Analyst: The binder covers a face of a copper-binding protein from Hyphomicrobium sp., made mostly of strands. Hydrophobic side chains lie there among polar ones and several arginines, and the 91-residue minibinder lays two helices across them.

Engineer: The target sequence is: MPPTHRQLWKRRASAAFVLICASLPATVLAHSAGKGPNGGVEVVTADNKHLELVSKQGQIIVYIADAKHEPISTSGGSGRAIVQKDGKTVTIDLVPTEPNLLNGKSETPLVKGTRVVVSATLAGGIAIQSRFVIP

The starting binder is: NRELRRLLEELDDEVVKVAFERGDLSDDQLDEVLAQIQALFNAIRNESLDEREFERRRNRIRDIMGIENDEDFPEPERIRRRIMRVLRRQQ

Folding the sequences together gives this model.
């Protein structure tokens, strides 16, 4: 039986295993999907960008901000929303709108539970991959 | 690198479409697929993508998605071949 309070070495080894799990390169998805400032769903990407998806009235809007919640310009960028609807896949082109938006037309409202992948390219070839679930 | 980026955008779209069609990928599996695609875009931006890295990451994506026969998904496979031709020319 190991002593409970004098074996910090074992706890450091356990922390290393946690770090290995946390360092997996797979986290395009933010672990803290939440309500965004524009009434949509917000995710945090692995590189600490804040993306908020708003679905309303035949429109998809993606807001892009940095780790300090400051707008990141979408000028010169582009993107796509890939949407799973009723067992089918629909691709919606996203075009930039000042200052930090990507906009697309959605012919039907996105219902709760709909999975969406946003793939975008910003100026300088900066690529963004993120996954949303419509709340 | 504009040609590679365009082809990778096409592959990205088709891979995500296949992932949705299969319907049995967990959120974690889908996130890992997206992470592999992100790494490919980063490699293009950094001017470091070669045949070996592309094949390694594409094989990882295939394993996550449980694809045993590329012929079942001809559009991703067609795009993969085009990417390989571009990478071979750039050696």
């Amino acid at each position: 039986m190991p002593p409970t309070h004098r074996q910090l070495w074992k706890r450091r080894a356990s922390a290393a295993f946690v770090l290995i799990c946390a360092s997996l390169p797979a986290t395009v998805l933010a672990h803290s999907a939440g309500k965004g400032p524009n009434g949509g769903v917000e995710v945090v990407t692995a590189d600490n960008k804040h993306l908020e998806l708003v679905s309303k009235q035949g429109q998809i809007i993606v807001y892009i901000a940095d780790a300090k919640h400051e707008p990141i310009s979408t000028s010169g960028g582009s993107g796509r929303a890939i949407v799973q609807k009723d067992g089918k896949t629909v691709t919606i082109d996203l075009v930039p709108t000042e200052p930090n938006l990507l906009n697309g037309k959605s012919e039907t409202p996105l219902v709760k539970g709909t999975r969406v992948v946003v793939s975008a390219t910003l100026a300088g070839g900066i690529a963004i991959q993120s996954r949303f679930v419509i709340p | 690198n504009r040609e590679l980026r365009r082809l990778l955008e096409e592959l990205d779209d088709e891979v995500v479409k296949v992932a949705f069609e299969r319907g049995d990928l967990s959120d974690d599996q889908l996130d890992e697929v997206l992470a592999q695609i992100q790494a490919l875009f980063n490699a293009i931006r950094n001017e470091s993508l070669d045949e070996r890295e592309f094949e390694r990451r594409r094989n990882r994506i295939r394993d996550i998605m449980g694809i045993e026969n590329d012929e079942d998904f001809p559009e991703p496979e067609r795009i993969r071949r085009r990417i390989m031709r571009v990478l071979r020319r750039q050696q």

Analyst: All structures and binding effects here are computed predictions, not experimental findings. Each variant is compared with the parent, the best design up to that point, and mutations always refer to the binder.

Engineer: V16, in helix 1, packs against target I82 and V117. Is the V16K variant a poorer binder than the parent?

Analyst: Yes, it is predicted to be poorer. Lysine keeps both contacts and hydrogen-bonds to target S119 and Q129, while binder D12 loses its bond to Q129. Placing a charge against hydrophobic side chains probably costs more than the new bonds repay.

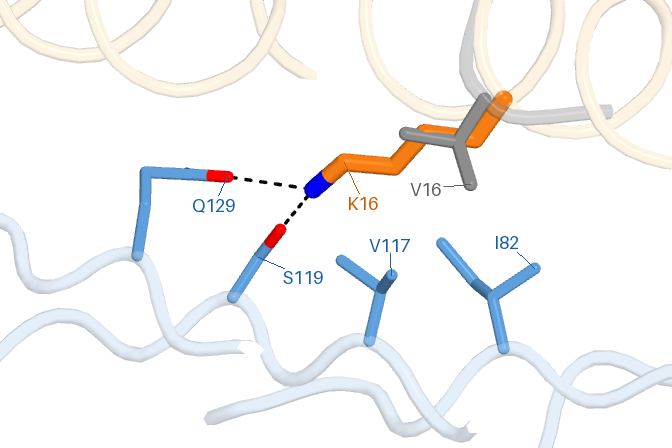
V16K with target I82, V117, S119 and Q129, showing the old side chain in gray, the new in orange and target residues in blue. The close-ups each come from a single predicted structure, whose polar contacts are dashed; the discussion ignores those that don't recur across predictions.

Engineer: L30, in helix 2, rests against target R131. Does L30Y retain, exceed or fall short of the parent's binding?

Analyst: It falls far short in the prediction. Tyrosine still touches R131, so the contacts don't explain the loss. The large, rigid ring may fit poorly.

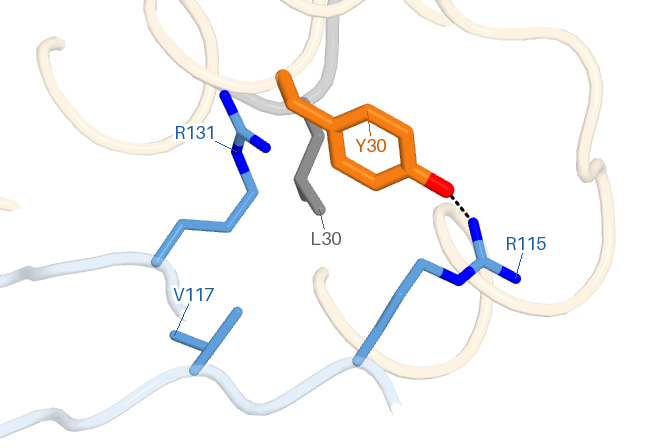
L30Y with target R115, V117 and R131.

Engineer: F41, in helix 2, packs on target A127, while binder R82, in helix 4, has no lasting target contact. Does F41Y+R82E bind more tightly or more loosely?

Analyst: More loosely, as modelled. Tyrosine still meets A127 and the glutamate stays off the target. The contacts offer no explanation, and this pair alone cannot show which mutation is responsible.

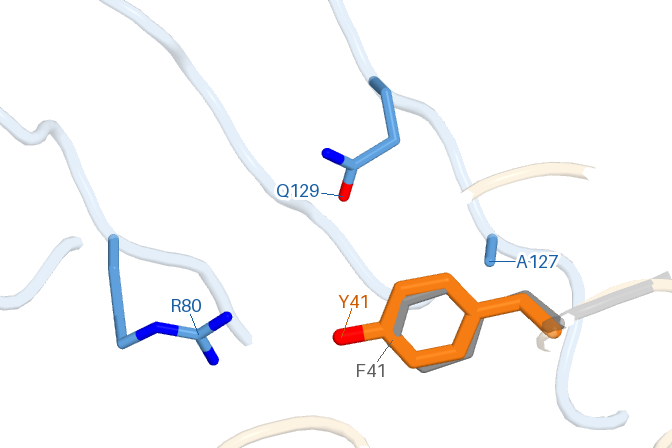
F41Y with target R80, A127 and Q129, the old binder overlaid on the new pose.

Engineer: D31, in helix 2, forms a salt bridge with target R131. Does binding survive D31M+F41Y, which also replaces the ring on target A127?

Analyst: No, predicted binding weakens greatly. The binder adopts a different pose, with M31 on target I82 and Y41 just grazing target R115. Losing the salt bridge may unseat helix 2, though the two mutations are not separated here.

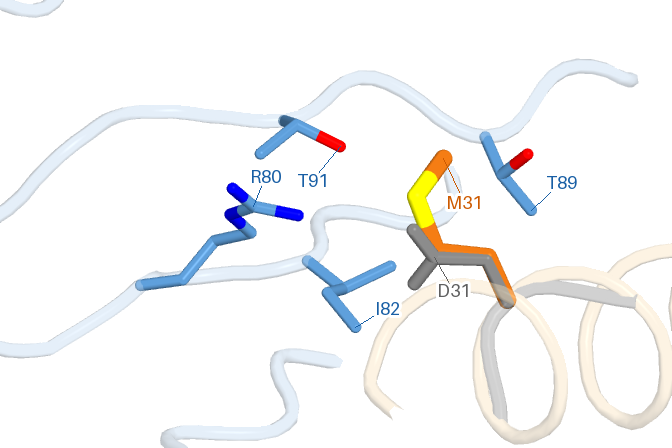
D31M with target R80, I82, T89 and T91, the old binder overlaid on the new pose.

Engineer: F20, in helix 1, touches target I82, V83, Q84, R115 and V117, and its backbone hydrogen-bonds to Q84. E32, in helix 2, makes no consistent contact. How does F20L+E32M bind compared with the parent?

Analyst: It is predicted to bind more tightly and becomes the parent. Leucine keeps the backbone bond and packs on target I82, T89, R115 and V117, while M32 stays off the target. Binder E21 now touches target K88 and hydrogen-bonds to the side chain and backbone of T89. A smaller residue at 20 may let the helix settle closer, but neither mutation can be credited alone.

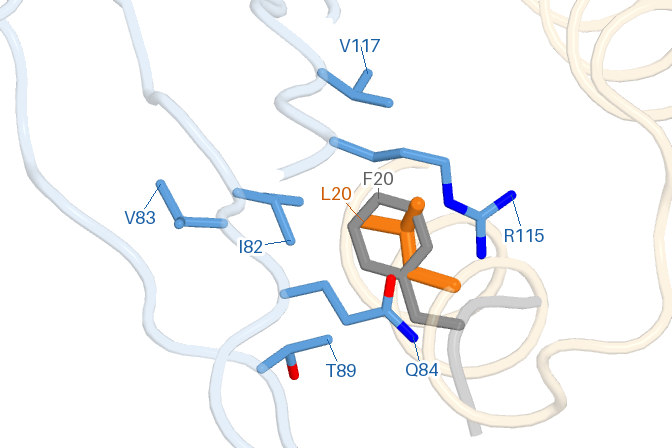
F20L with target I82, V83, Q84, T89, R115 and V117.

Engineer: D12, in helix 1, makes a salt bridge with target R80 and hydrogen bonds with S119 and Q129. Is D12N a poorer binder?

Analyst: No, it is predicted to be better, and it is carried forward as the parent. Asparagine gives up the salt bridge but keeps both hydrogen bonds. The backbone of binder L25 now bonds to target R115, and binder F41 reaches target Q129. A neutral amide probably costs less to strip of water than a carboxylate, and binder D13 still pairs with R80.

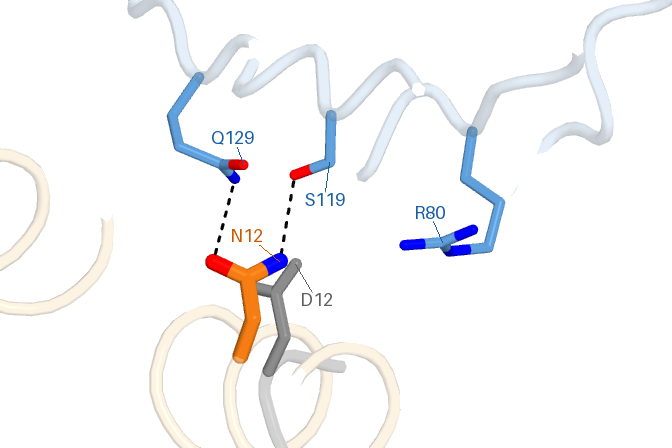
D12N with target R80, S119 and Q129.

Engineer: Q38, in helix 2, lies against target Q129 and hydrogen-bonds to the backbone of A127 and Q129. Does Q38F retain, exceed or fall short of the parent's binding?

Analyst: It retains the predicted binding, so the parent stands. The ring packs on target D47 and A127. Neighboring contacts shuffle: binder R45 gains a bond to the backbone of target G124, for example, while binder L25 loses its bond to target R115. New packing seems to offset the lost hydrogen bonds.

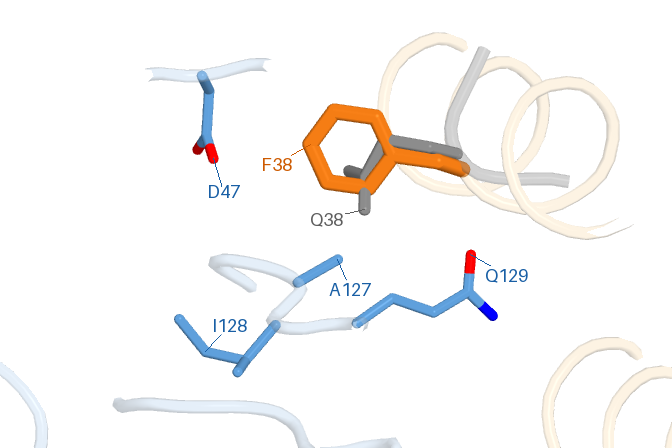
Q38F with target D47, A127, I128 and Q129.

Engineer: D13, in helix 1, touches target I82 and forms a salt bridge with R80, while D31 pairs with target R131. Does D13A+D31Q bind more tightly or more loosely?

Analyst: More loosely, by prediction, and it is dropped. Alanine still touches R80 and glutamine only brushes R131. Both salt bridges vanish, as do the bonds from binder L25 and Q38 to target R115 and Q129. Lost charge pairing is a likely cause, though its division between the two sites is unknown.

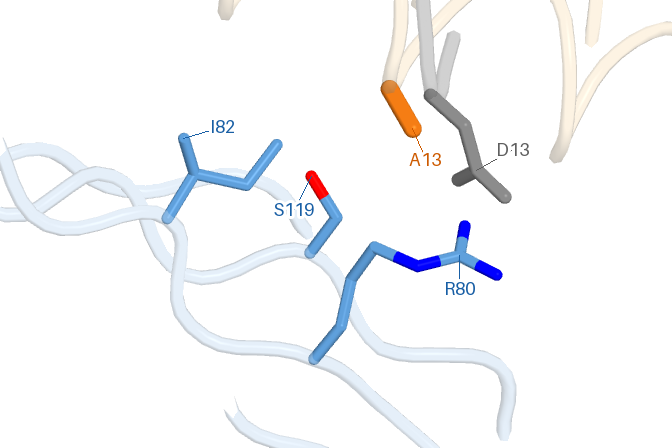
D13A with target R80, I82 and S119.

Engineer: Does binding survive L30I, which replaces the leucine lying against target R131?

Analyst: Yes, it is predicted to stay intact, without a gain that would change the parent. Isoleucine touches target R115 as well as R131, while binder N12 loses its bond to target Q129. An aliphatic side chain of the same size apparently fits where tyrosine does not.

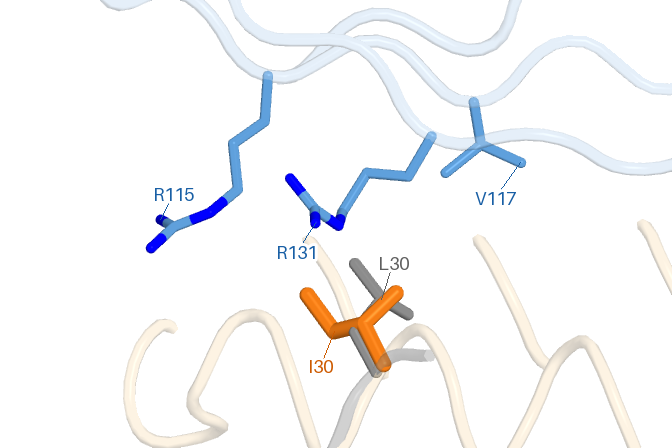
L30I with target R115, V117 and R131.

Engineer: L20 sits against target I82, Q84, T89 and R115, with a backbone bond to Q84. How does L20K compare with the parent?

Analyst: It is predicted to bind far more weakly. No reliable bound arrangement emerges, so its contacts cannot be described. Plausibly, a positive charge is unwelcome beside hydrophobic I82 and positively charged R115.

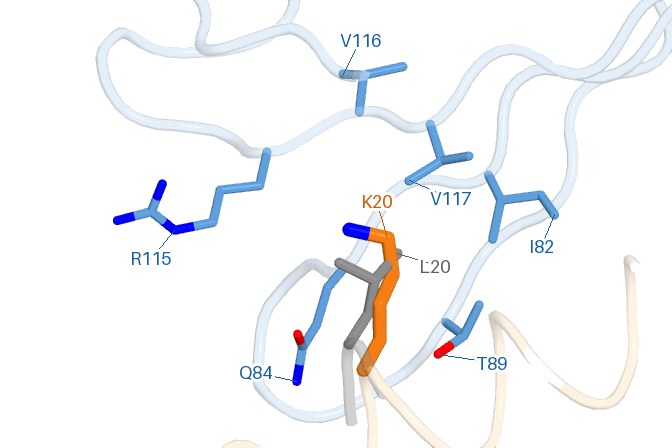
L20K with target I82, Q84, T89, R115, V116 and V117.

Engineer: In this parent, F41 packs on target A127 and Q129. Is F41Y alone a poorer binder?

Analyst: No, it is predicted to be equivalent, and the parent stays. Tyrosine keeps A127 but leaves Q129, and binder Q38 loses its bond to that residue's backbone. The hydroxyl seems tolerated. That casts suspicion on R82E and D31M in the earlier pairs, although those have a different parent.

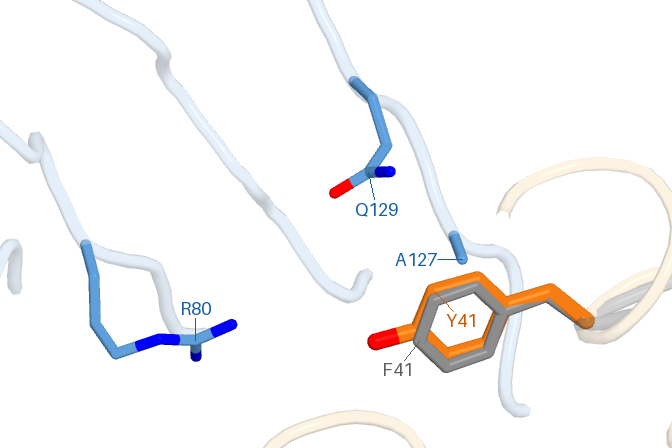
F41Y with target R80, A127 and Q129, the old binder overlaid on the new pose.

Engineer: Does L30M, at the leucine touching target R131, retain, exceed or fall short of the parent's binding?

Analyst: It retains it in the prediction and is not adopted. Methionine keeps the R131 contact, though binder Q38 loses its bond to the backbone of target Q129. A flexible nonpolar chain can presumably lie along the arginine's hydrocarbon stem much as leucine does.

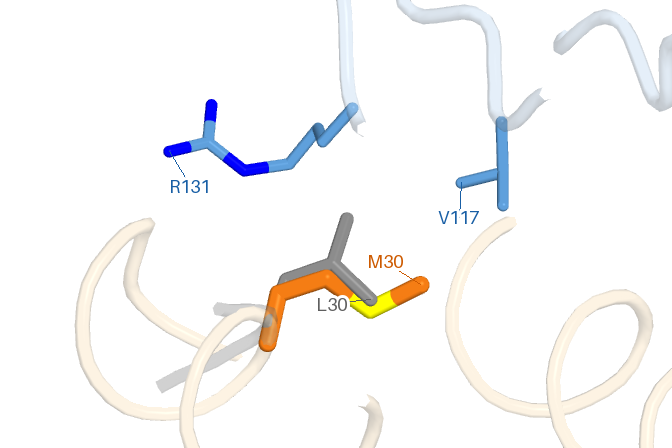
L30M with target V117 and R131.

Engineer: D27, in helix 2, packs on target R131 and forms salt bridges with both it and R115. Does D27N bind more tightly or more loosely?

Analyst: Neither; it is expected to bind about as well, so the parent is kept. Asparagine hydrogen-bonds to R115 and still lies against R131, which binder L34 now touches too. The charge may be dispensable because binder D31 remains to pair with R131.

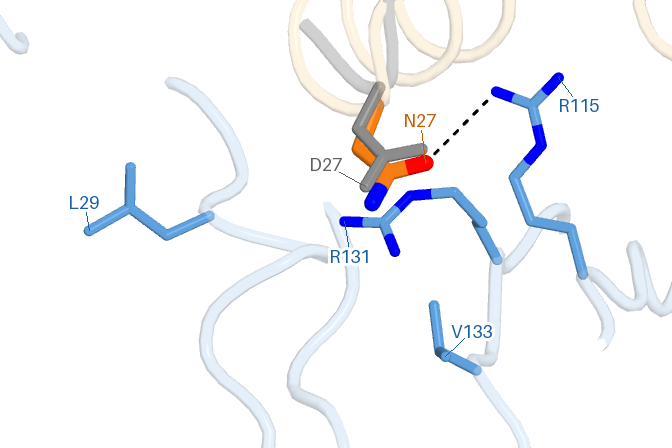
D27N with target L29, R115, R131 and V133.

Engineer: Does binding survive V16E, replacing the valine on target I82 and V117?

Analyst: No, it weakens sharply in the prediction. Glutamate keeps V117 and hydrogen-bonds to target S119, but both it and binder D13 lose I82. Binder L34 gains contacts with target Q129, S130 and R131. Since lysine also fares badly, this hydrophobic spot appears to resist charge of either sign.

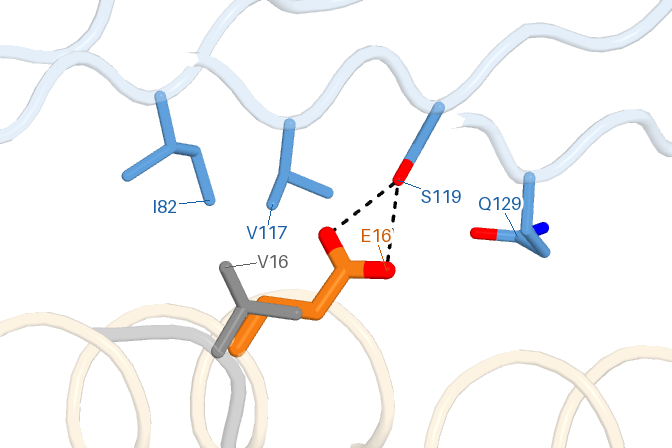
V16E with target I82, V117, S119 and Q129.

Engineer: E21, in helix 1, touches target G87, K88 and T89 and hydrogen-bonds to T89. Q38 bonds to the backbone of target A127 and Q129. How does E21S+Q38F compare with the parent?

Analyst: Its predicted binding is about the same, so the parent holds. The pose shifts, with the S21 backbone taking over the bond to target Q84 from binder L20, and F38 packing on target D47 and A127. Because Q38F alone is also neutral, the contacts of E21 look replaceable.

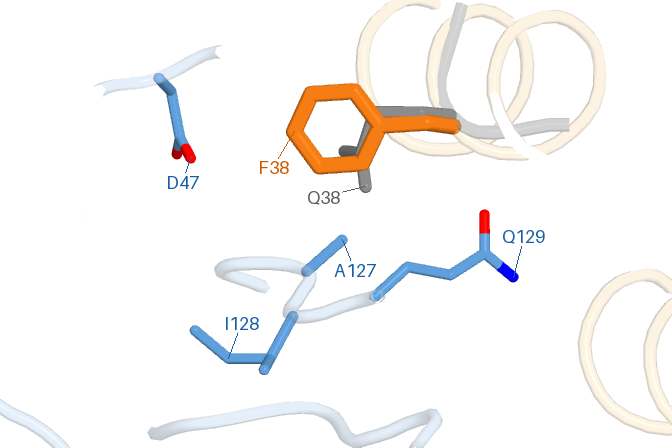
Q38F with target D47, A127, I128 and Q129.

Engineer: L25, in the loop between the two helices, bonds to target R115 through its backbone. R45, in helix 2, rests on target I126. Is L25Y+R45A a poorer binder?

Analyst: No, it is modelled as equivalent, leaving the parent in place. Tyrosine preserves the backbone bond, which needs no particular side chain. Alanine has no regular target contact, and binder E21 loses its bond to the backbone of target T89. The contact with I126 probably adds little, unless the tyrosine compensates.

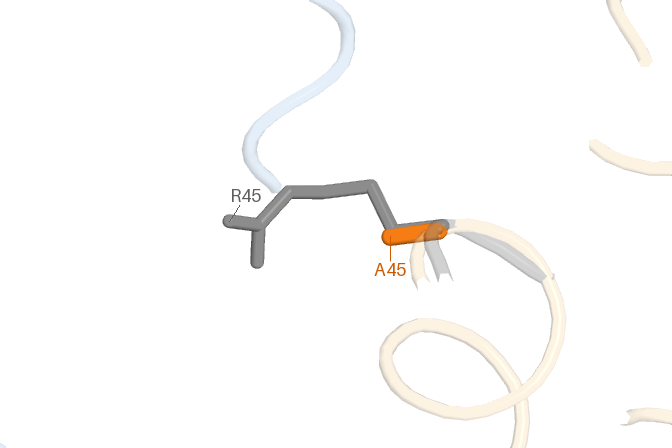
R45A with the old binder overlaid on the new pose and no target residue near enough to be drawn.

Engineer: D28, in helix 2, has no persistent contact with the target. Does D28T retain, exceed or fall short of the parent's binding?

Analyst: It retains the predicted binding, and the parent is unchanged. Threonine makes no lasting contact either, which probably explains the lack of effect.

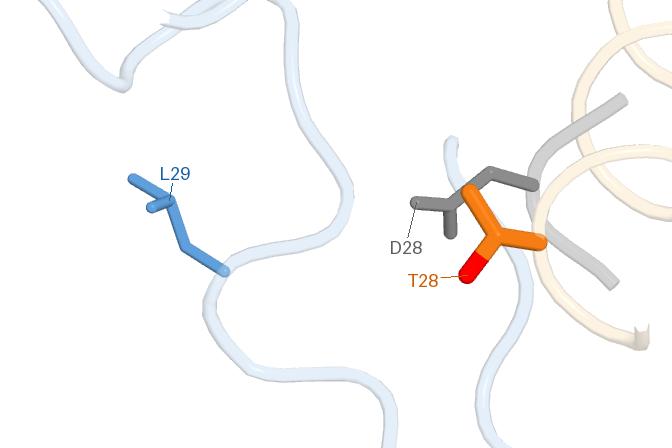
D28T with target L29.

Engineer: Which design comes out best overall?

Analyst: The one carrying D12N+F20L+E32M. It is predicted to bind far better than the starting design, with a confidently modelled interface.

Its sequence is: NRELRRLLEELNDEVVKVALERGDLSDDQLDMVLAQIQALFNAIRNESLDEREFERRRNRIRDIMGIENDEDFPEPERIRRRIMRVLRRQQ

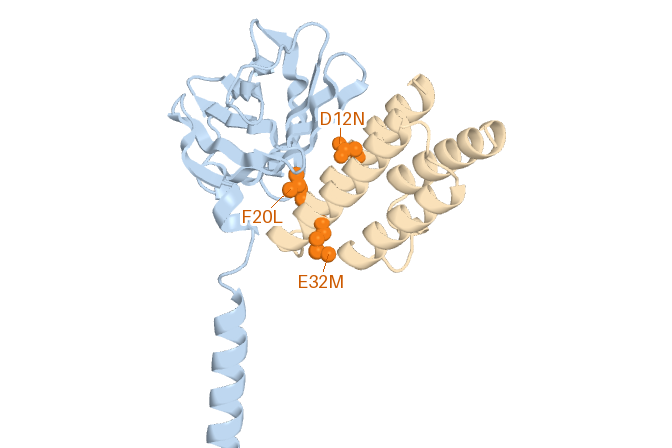
The whole final complex, with the target in pale blue, the binder in pale orange and side chains that differ from the start as orange spheres.

Engineer: What does this target want from a binder?

Analyst: The predictions favor nonpolar side chains over target I82 and V117, supplied by binder V16, L20 and L34. Around them, they favor a neutral amide at binder position 12 for target S119 and Q129, and keeping acids at 13 and 31 for target R80 and R131, although those acids are only changed in paired mutations. Position 30 suits leucine, isoleucine or methionine, and 41 accepts phenylalanine or tyrosine. Positions 27, 28 and 38 tolerate the replacements tried, as do 21, 25 and 45 within pairs. The predictions argue against either charge at 16, lysine at 20, tyrosine at 30, and giving up the salt bridges at 13 and 31 together.